The target is an antitoxin VbhA domain-containing protein from Zetaproteobacteria: MSFSDSPYDSPQAWYAAAIARETMLAVEEIRRRQLLADAHNAANNIRDPEVLSDQRLYIHGYMELEEYQSYLFSKYSKG

The starting design is an antibody Fv, with VH and VL each numbered sequentially: VH: EVQLQQSGPELVKPGASVKMSCKASGYDFTDHFMHWVKQKPGQGLEWIGFIDPKDGTTKYNEKFKGKATLTSDKSSSTAYMELSSLTSKDSAVYYCARAELFTLALDYWGQGTTLTVSS VL: DVLMTQTPLSLPVSLGDQASISCRSSQSLLNSNGNKALEWYLQKPGQSPKLLIYKVSNRFSGVPDRFSGSGSGTDFTLKISRVEAEDLGVYYCFQPSKNSFTFGGGTKLEIK

Predicted structure:
């Protein structure tokens, strides 16, 4: 089985489609995701600027966690 | 504390199958891909595949398609790997390893399961 | 498939020495945003591998600052500025790509 189930032609197209979505997350949920990401980053020493920038896709609700991780996999695999 | 506890050593005959387990604790099992890695005695690491425990989606190294089958059980937070049609070439230590949430790098590894296929 | 070639196969050192381990890929690992998925793992004697470096140059949690990763394209390096006894073991580079998830063959760091 191939991990080629990306709905988009490229990671760039995927990103562009994601940030164009209307998001309906409440401000409180965004804050919760930011706090969880901050704690995770501190515990695991996650400092890479691109990783931190990409986390905003999840934090602001452009992607849920499963989609976000699939996006990262595609981004690093397809290039 | 994140832990991946793998099942104990296996001694099996050629032609049999074996199913080994990797029980996760200390985190939300369904949020992390689970990878499997082979290491033959005195040799390097070889990637087998991964499973997404949330929906059971898998990806395999082509070399292991037909040899390895990855499954998981959300209720027990356990990932499984079954190896079929065993030969002496399958004798190795097998690791499970968790993908980190945001980088997908393999941040925690199980202790390994030793499989010996008697020749 | 992307082949990962590590050199040297064995690297004898004295404690306190600097060590340098090379990893070369058969294809460029650059994506549209640069090299992104090259990782380093250490397997100490009798233990499971542990993550040291993600995305070429980022130390994971608990990894001392004497470890540094660098590289681009096809050539990547892990350096240890002052080797300690706890650093001994086998170092593996790893690249996860769509068609090939491959480890390098390993470099054994050992005492002279």
């Amino acid at each position: 089985m191939s991990f080629s189930d990306s709905p988009y032609d490229s990671p760039q197209a995927w990103y562009a489609a994601a940030i164009a979505r209307e998001t309906m997350l409440a401000v409180e949920e965004i804050r919760r995701r930011q706090l969880l990401a901050d704690a995770h980053n501190a515990a695991n020493n996650i400092r890479d600027p691109e990783v931190l920038s990409d986390q905003r896709l999840y934090i602001h609700g452009y992607m849920e966690l499963e989609e976000y991780q699939s996006y990262l996999f595609s981004k690093y695999s397809k290039g | 504390e994140v832990q991946l506890q793998q099942s104990g050593p296996e001694l099996v005959k050629p032609g049999a199958s074996v199913k080994m387990s990797c029980k996760a604790s200390g985190y939300d099992f369904t949020d992390h891909f689970m990878h499997w890695v082979k290491q033959k005695p005195g040799q390097g690491l070889e990637w087998i595949g991964f499973i997404d425990p949330k929906d059971g989606t898998t990806k395999y190294n082509e070399k292991f398609k037909g040899k390895a089958t990855l499954t998981s059980d959300k209720s027990s937070s356990t990932a499984y790997m079954e190896l079929s049609s065993l030969t002496s070439k399958d004798s190795a230590v097998y690791y499970c390893a968790r993908a980190e949430l945001f980088t997908l790098a393999l941040d925690y590894w199980g202790q390994g399961t030793t499989l010996t296929v008697s020749s | 498939d992307v082949l990962m070639t590590q050199t040297p196969l064995s690297l004898p050192v004295s404690l306190g020495d600097q060590a340098s381990i090379s990893c070369r890929s058969s294809q460029s690992l650059l994506n549209s945003n640069g090299n992104k998925a090259l990782e380093w793992y250490l397997q100490k004697p009798g233990q499971s591998p542990k993550l040291l470096i993600y995305k070429v140059s980022n130390r994971f949690s608990g990894v001392p600052d004497r470890f540094s990763g660098s590289g681009s394209g096809t050539d990547f390096t892990l350096k240890i500025s002052r080797v300690e006894a706890e650093d001994l073991g086998v170092y593996y580079c790893f690249q996860p790509s769509k068609n090939s998830f491959t480890f390098g063959g390993g470099t054994k760091l050992e005492i002279k």

All structures and effects described here come from computational prediction, and none has been measured.

## Candidate 1: VH Asp52

Arginine goes in place of VH Asp52, whose carboxylate lies near that of target Glu66. Predicted binding is improved, and the candidate becomes the running best. The arginine rests against target Phe3 and Glu66 and hydrogen-bonds to the Glu66 backbone. Replacing a repulsive charge with a long, cationic donor probably outweighs the loss of a hydrogen bond between VL Ser32 and target Gln12.

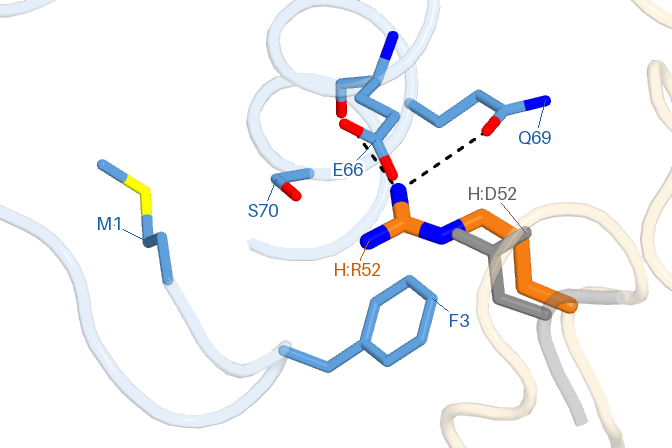
Arginine in place of VH Asp52 near target Phe3, Glu66 and Gln69, with the old side chain gray, the new one orange and the target blue. In every panel, a dashed line is a polar contact in that particular model; the text counts only contacts that most of the models share.

## Candidate 2: VH Asp55 and Glu100

Lysine in place of VH Asp55, also near target Glu66, is paired with phenylalanine in place of VH Glu100, which touches and hydrogen-bonds to target His40. Computed binding goes down sharply. The complex cannot be modelled reliably, so neither the new contacts nor each edit's share can be read.

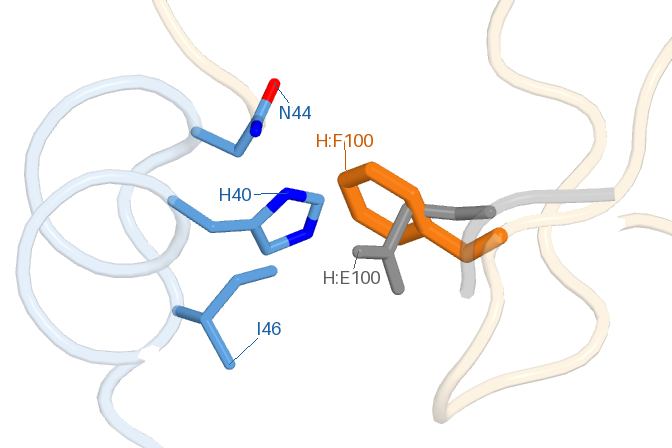
Phenylalanine in place of VH Glu100, overlaid on the earlier pose with target His40, Asn44 and Ile46.

## Candidate 3: VH Glu100

Phenylalanine in place of VH Glu100, the partner of target His40, is now the only edit. The candidate scores far below the running best, again with an uncertain pose. This edit is therefore enough to explain the previous result. A phenyl ring cannot take over the carboxylate's hydrogen bond, and its bulk may also fit poorly.

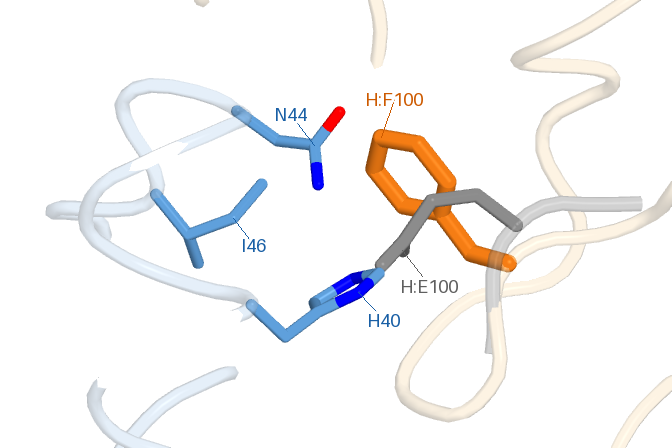
Phenylalanine in place of VH Glu100, with target His40, Asn44 and Ile46.

## Candidate 4: VL Leu30

Glycine goes in place of VL Leu30, a CDR-L1 residue with no lasting target contact. The edit is predicted to be neutral and is not kept. The glycine only grazes target Lys78 and Gly79, while VH Phe33 takes over from VH Lys59 against target Phe73. The leucine seems to contribute little to recognition.

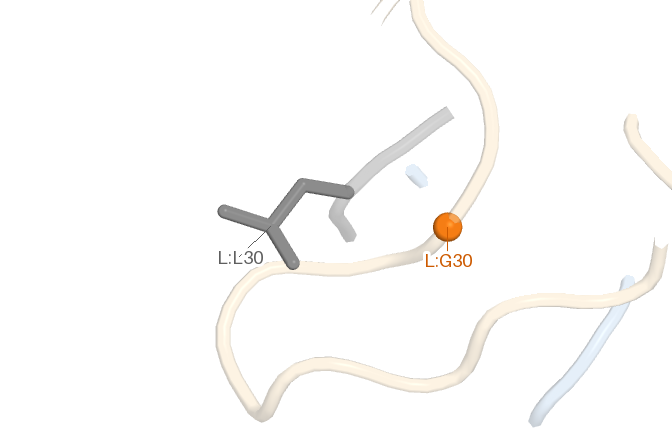
Glycine in place of VL Leu30, with no target residue near enough to draw.

## Candidate 5: VL Gly34

This candidate has serine in place of VL Gly34, which also stands clear of the target. Predicted binding is essentially unchanged, and the glycine stays. The serine finds no stable partner, which probably explains the lack of effect. Elsewhere, VH Phe33 gains contact with target Phe73, and VL Lys55 loses its salt bridge to target Asp48.

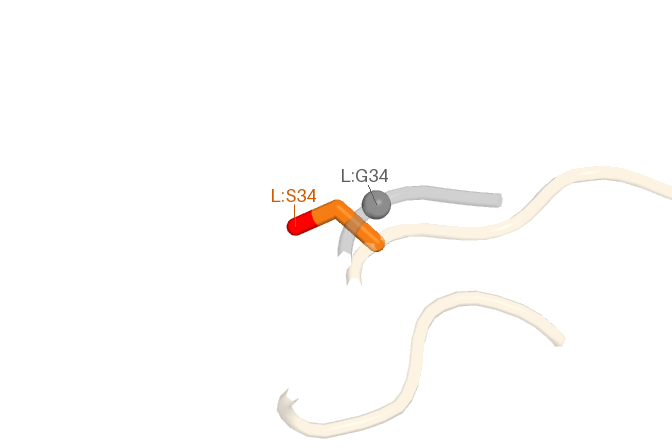
Serine in place of VL Gly34, with no target residue within drawing range.

## Candidate 6: VH Lys59 and Phe102

Tryptophan goes in place of both VH Lys59, which lies against target Phe73, and VH Phe102, which sits among target Ala37, His40, Gln55 and Tyr68. The candidate scores below the running best. Both rings reach further, VH Trp59 to target Phe3 and Ser4 and VH Trp102 to target Tyr58, but VH Thr103 leaves target Ile46. The added bulk may displace CDR-H3, though the edits cannot be judged separately.

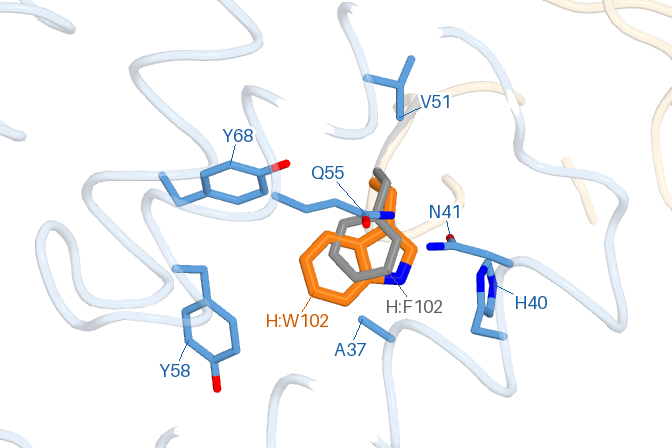
Tryptophan in place of VH Phe102, among target Ala37, His40, Gln55, Tyr58 and Tyr68.

## Candidate 7: VH Thr57 and VL Pro96

Serine in place of VH Thr57, which touches target Phe3, accompanies tyrosine in place of VL Pro96, which only brushes target Tyr76. Computed binding goes up, and both edits join the running best.

The serine keeps the Phe3 contact. The tyrosine lies against target Tyr76, and its backbone hydrogen-bonds to target Ser77, as does that of VL Asn99. VL Lys36 gains a salt bridge to target Asp48, while a few contacts elsewhere lapse. Aromatic packing and a better-seated CDR-L3 are plausible causes, but neither edit is tested alone.

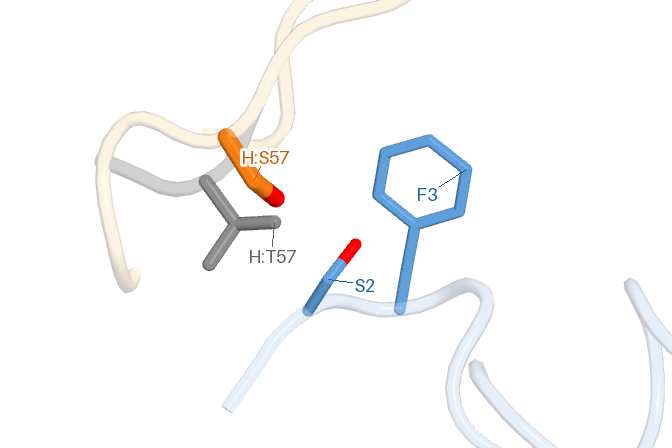
Serine in place of VH Thr57, beside target Ser2 and Phe3.

## Candidate 8: VL Lys55

The edit is tryptophan in place of VL Lys55, which rests on target Val51 and Tyr76. It is predicted to be strongly deleterious. The indole touches the same residues, but VH Thr103 loses target Val51, and hydrogen bonds from VL Tyr54 to the target Arg47 backbone and from VH Arg52 to target Gln69 disappear. A slender cation probably suits this spot near target Asp48 better than a broad, neutral ring.

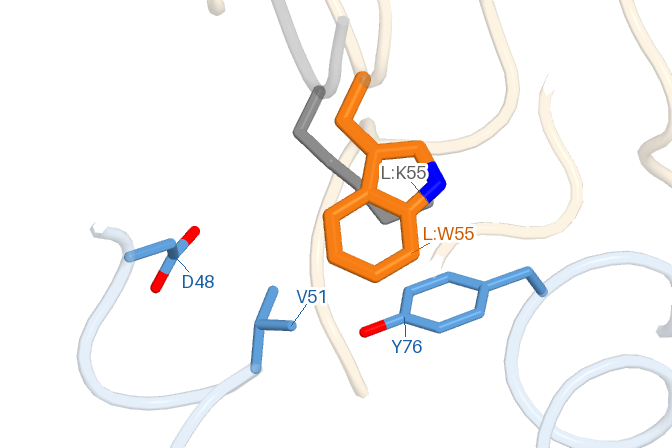
Tryptophan in place of VL Lys55, with target Asp48, Val51 and Tyr76.

## Candidate 9: VH Phe50

Tryptophan goes in place of VH Phe50, which meets target Phe3 and Phe73. Predicted binding is greatly reduced. The new ring keeps both partners, but VH Ser57 loses target Phe3, VH Lys59 loses target Phe73, and VH Arg52 shifts a hydrogen bond from target Gln69 to Ser70. The aromatic cluster appears to have little room for a larger member.

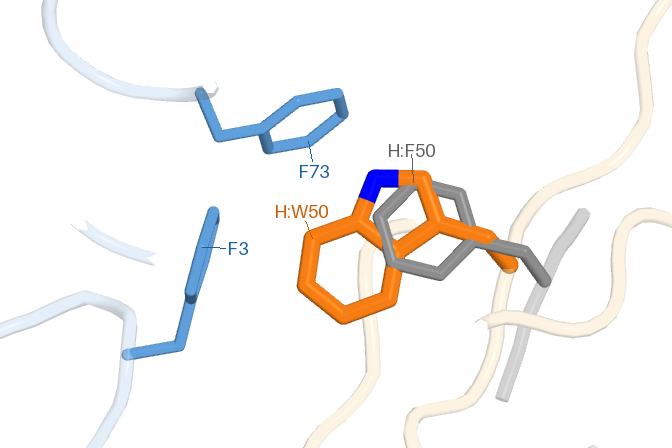
Tryptophan in place of VH Phe50, against target Phe3 and Phe73.

## Candidate 10: VH Leu104 and VL Ser97

Glycine in place of VH Leu104, which contacts target Leu72, comes with asparagine in place of VL Ser97, which skims target Tyr76 and Ser77. Computed binding goes down steeply, and no dependable pose emerges. Removing the leucine could leave a hydrophobic gap and loosen CDR-H3, but the asparagine may also be responsible.

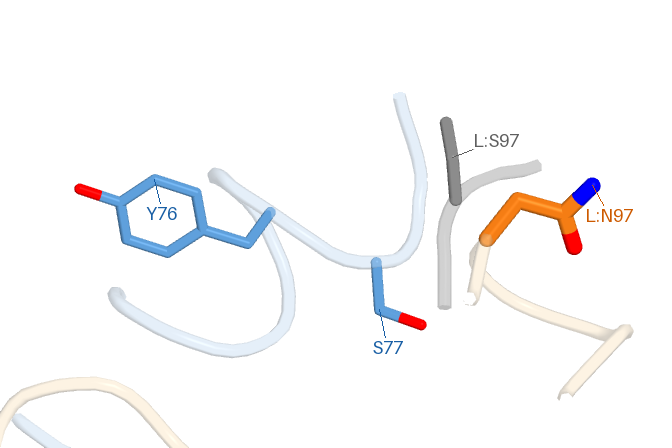
Asparagine in place of VL Ser97, overlaid on the earlier pose with target Tyr76 and Ser77.

## Candidate 11: VL Gly34

Serine in place of VL Gly34, which still has no lasting target contact, returns in a design that now carries VH Ser57 and VL Tyr96. The candidate scores above the running best and succeeds it. This time the serine reaches target Tyr76. The intervening edits may have brought CDR-L1 and that ring together, so an edit's value can depend on its background.

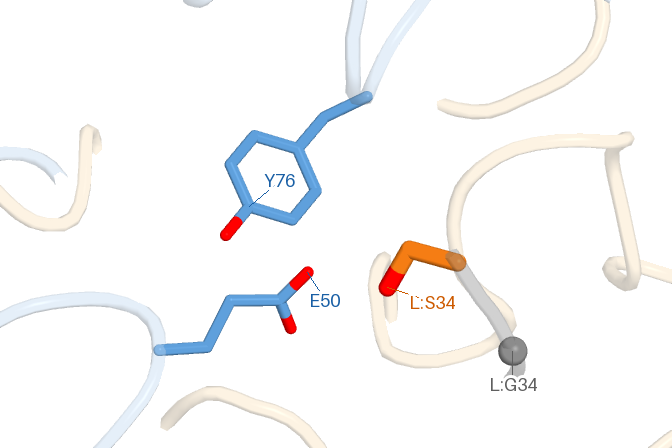
Serine in place of VL Gly34, near target Glu50 and Tyr76.

## Candidate 12: VL Leu29

Serine goes in place of VL Leu29, which makes no persistent contact with the target. Predicted binding is reduced. The serine makes none either, yet the distant VH Arg52 loses hydrogen bonds to target Gln69 and the Met1 backbone. Local contacts do not explain the result, although a leucine here commonly supports CDR-L1 from within.

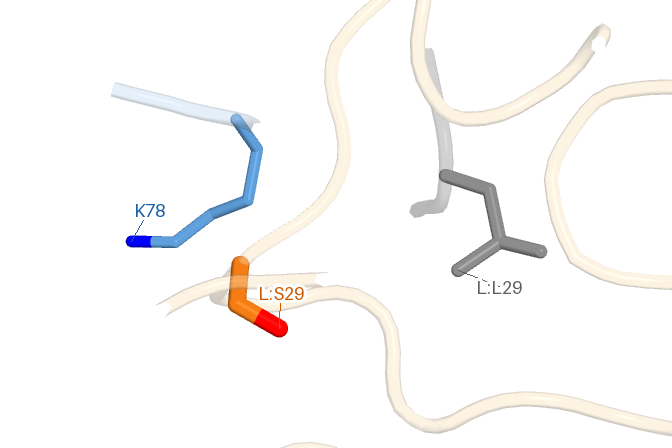
Serine in place of VL Leu29 near target Lys78, with the earlier binder overlaid on the new pose.

## Candidate 13: VH Asp55 and VL Phe60

Lysine in place of VH Asp55, now just grazing target Met1 and Ser2, is combined with alanine in place of VL Phe60, which lies against target Asn44. The pair is predicted to be deleterious. The lysine forms a salt bridge with target Glu66, but VH Lys54 loses that residue and VH Arg52 loses its bond to target Met1. The alanine hardly reaches target Asn44 and Asn45. Cations may be competing around Glu66, though the lysine's effect is not isolated.

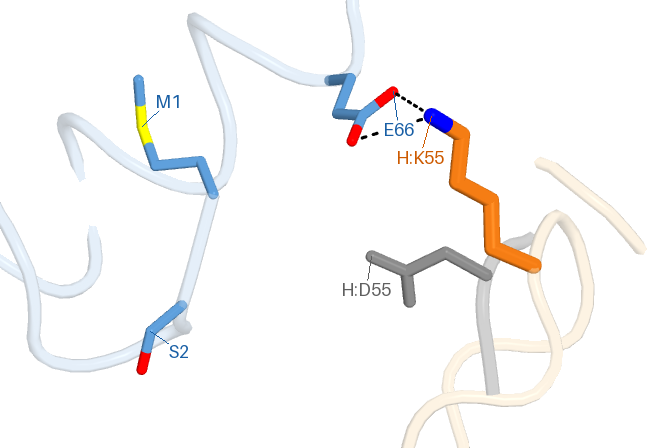
Lysine in place of VH Asp55, with target Met1, Ser2 and Glu66.

## Candidate 14: VL Phe60 and Ser61

Alanine in place of VL Phe60 now comes with glycine in place of VL Ser61. Both old residues touch target Asn44, and the serine hydrogen-bonds to the backbones of target Ala43 and Asn44. The pair is predicted to be beneficial and is carried forward.

Side-chain contact largely disappears, but the glycine retains the backbone hydrogen bond to target Asn44. Smaller residues may let this segment settle more easily against the end of the target helix. The result also casts suspicion on the previous candidate's lysine, unless the alanine needs glycine beside it.

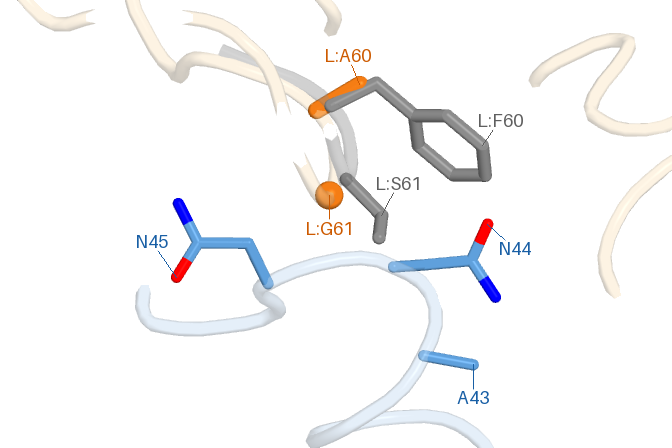
Alanine in place of VL Phe60 and glycine in place of VL Ser61, with target Ala43, Asn44 and Asn45.

## Candidate 15: VH Arg98

Glutamate goes in place of VH Arg98, at the base of CDR-H3 and in marginal contact with target His40. Computed binding goes down. The glutamate has no stable target partner, and VH Arg52 loses target Ser2 and its bond to the Glu66 backbone. The effect is probably indirect, since arginine here often braces the loop.

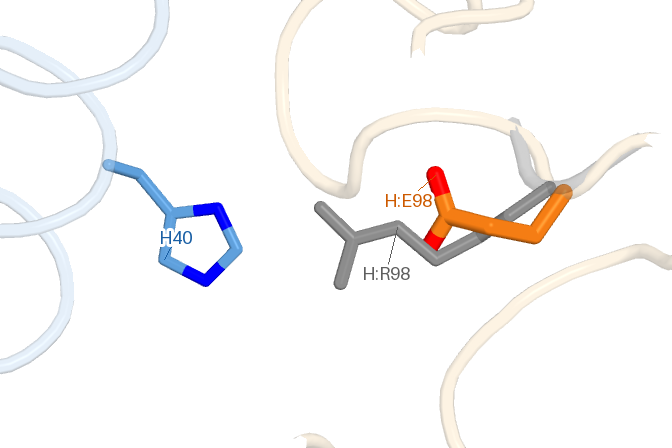
Glutamate in place of VH Arg98, near target His40.

## Candidate 16: VL Ala37 and Phe101

Valine in place of VL Ala37, which brushes target Tyr76, is paired with arginine in place of VL Phe101, which rests against target Phe73. The candidate scores far below the running best. The valine makes fuller contact with Tyr76, while the arginine leaves Phe73 and hydrogen-bonds to target Ser77. Trading aromatic packing for a charge is a likely cost, but crowding by the valine cannot be excluded.

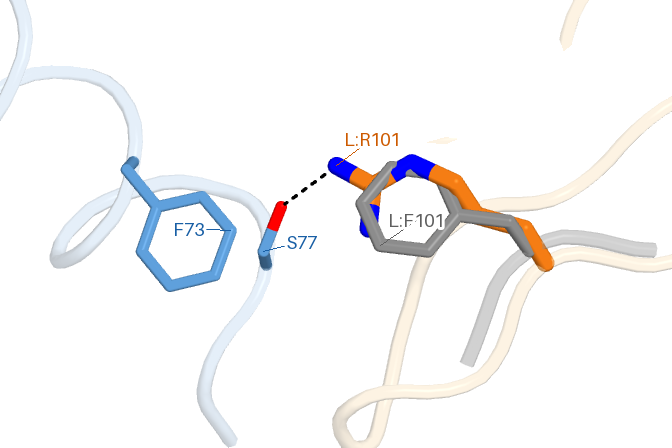
Arginine in place of VL Phe101, with target Phe73 and Ser77.

## What the predictions favor

Candidate 14 is the best design overall, scoring far above the start with a confidently modelled interface. It carries VH Arg52 and Ser57, and VL Ser34, Ala60, Gly61 and Tyr96.

Its sequence is: VH: EVQLQQSGPELVKPGASVKMSCKASGYDFTDHFMHWVKQKPGQGLEWIGFIRPKDGSTKYNEKFKGKATLTSDKSSSTAYMELSSLTSKDSAVYYCARAELFTLALDYWGQGTTLTVSS VL: DVLMTQTPLSLPVSLGDQASISCRSSQSLLNSNSNKALEWYLQKPGQSPKLLIYKVSNRAGGVPDRFSGSGSGTDFTLKISRVEAEDLGVYYCFQYSKNSFTFGGGTKLEIK

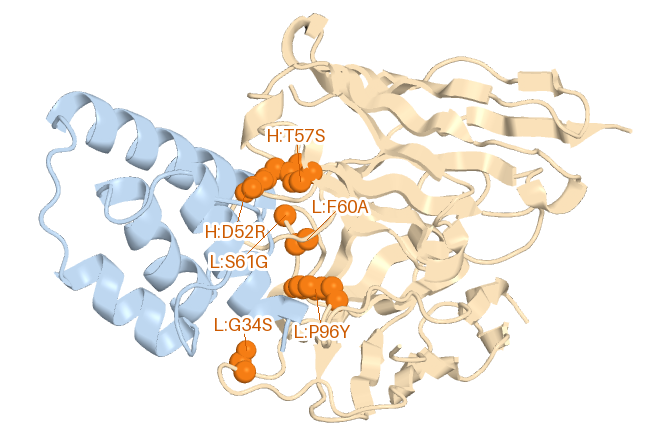
The final complex, with the target pale blue, the binder pale orange and side chains that differ from the start as orange spheres.

The predictions favor closely fitted hydrophobic contacts: phenylalanines at VH 50 and VL 101 against target Phe73, VH Phe102 between target His40 and Tyr68, and VH Leu104 on target Leu72. Around target Tyr76, they favor tyrosine at VL 96, introduced together with VH Ser57, and in that background serine at VL 34, although its contact does not persist in the final model.

The preferred polar partners are arginine at VH 52 near target Glu66, glutamate at VH 100 for target His40, and lysines at VL 36 and 55 near target Asp48 and Glu50. Backbone hydrogen bonds hold target Ser77 to CDR-L3, and target Asn44 to the small alanine and glycine pair at VL 60 and 61.

The predictions argue against tryptophan at VH 50 or VL 55, phenylalanine at VH 100, serine at VL 29 and glutamate at VH 98, even though the last two positions have little or no target contact. With less certainty, they also disfavor a further cation at VH 55, the tryptophan pair at VH 59 and 102, and giving up VH Leu104 or VL Phe101.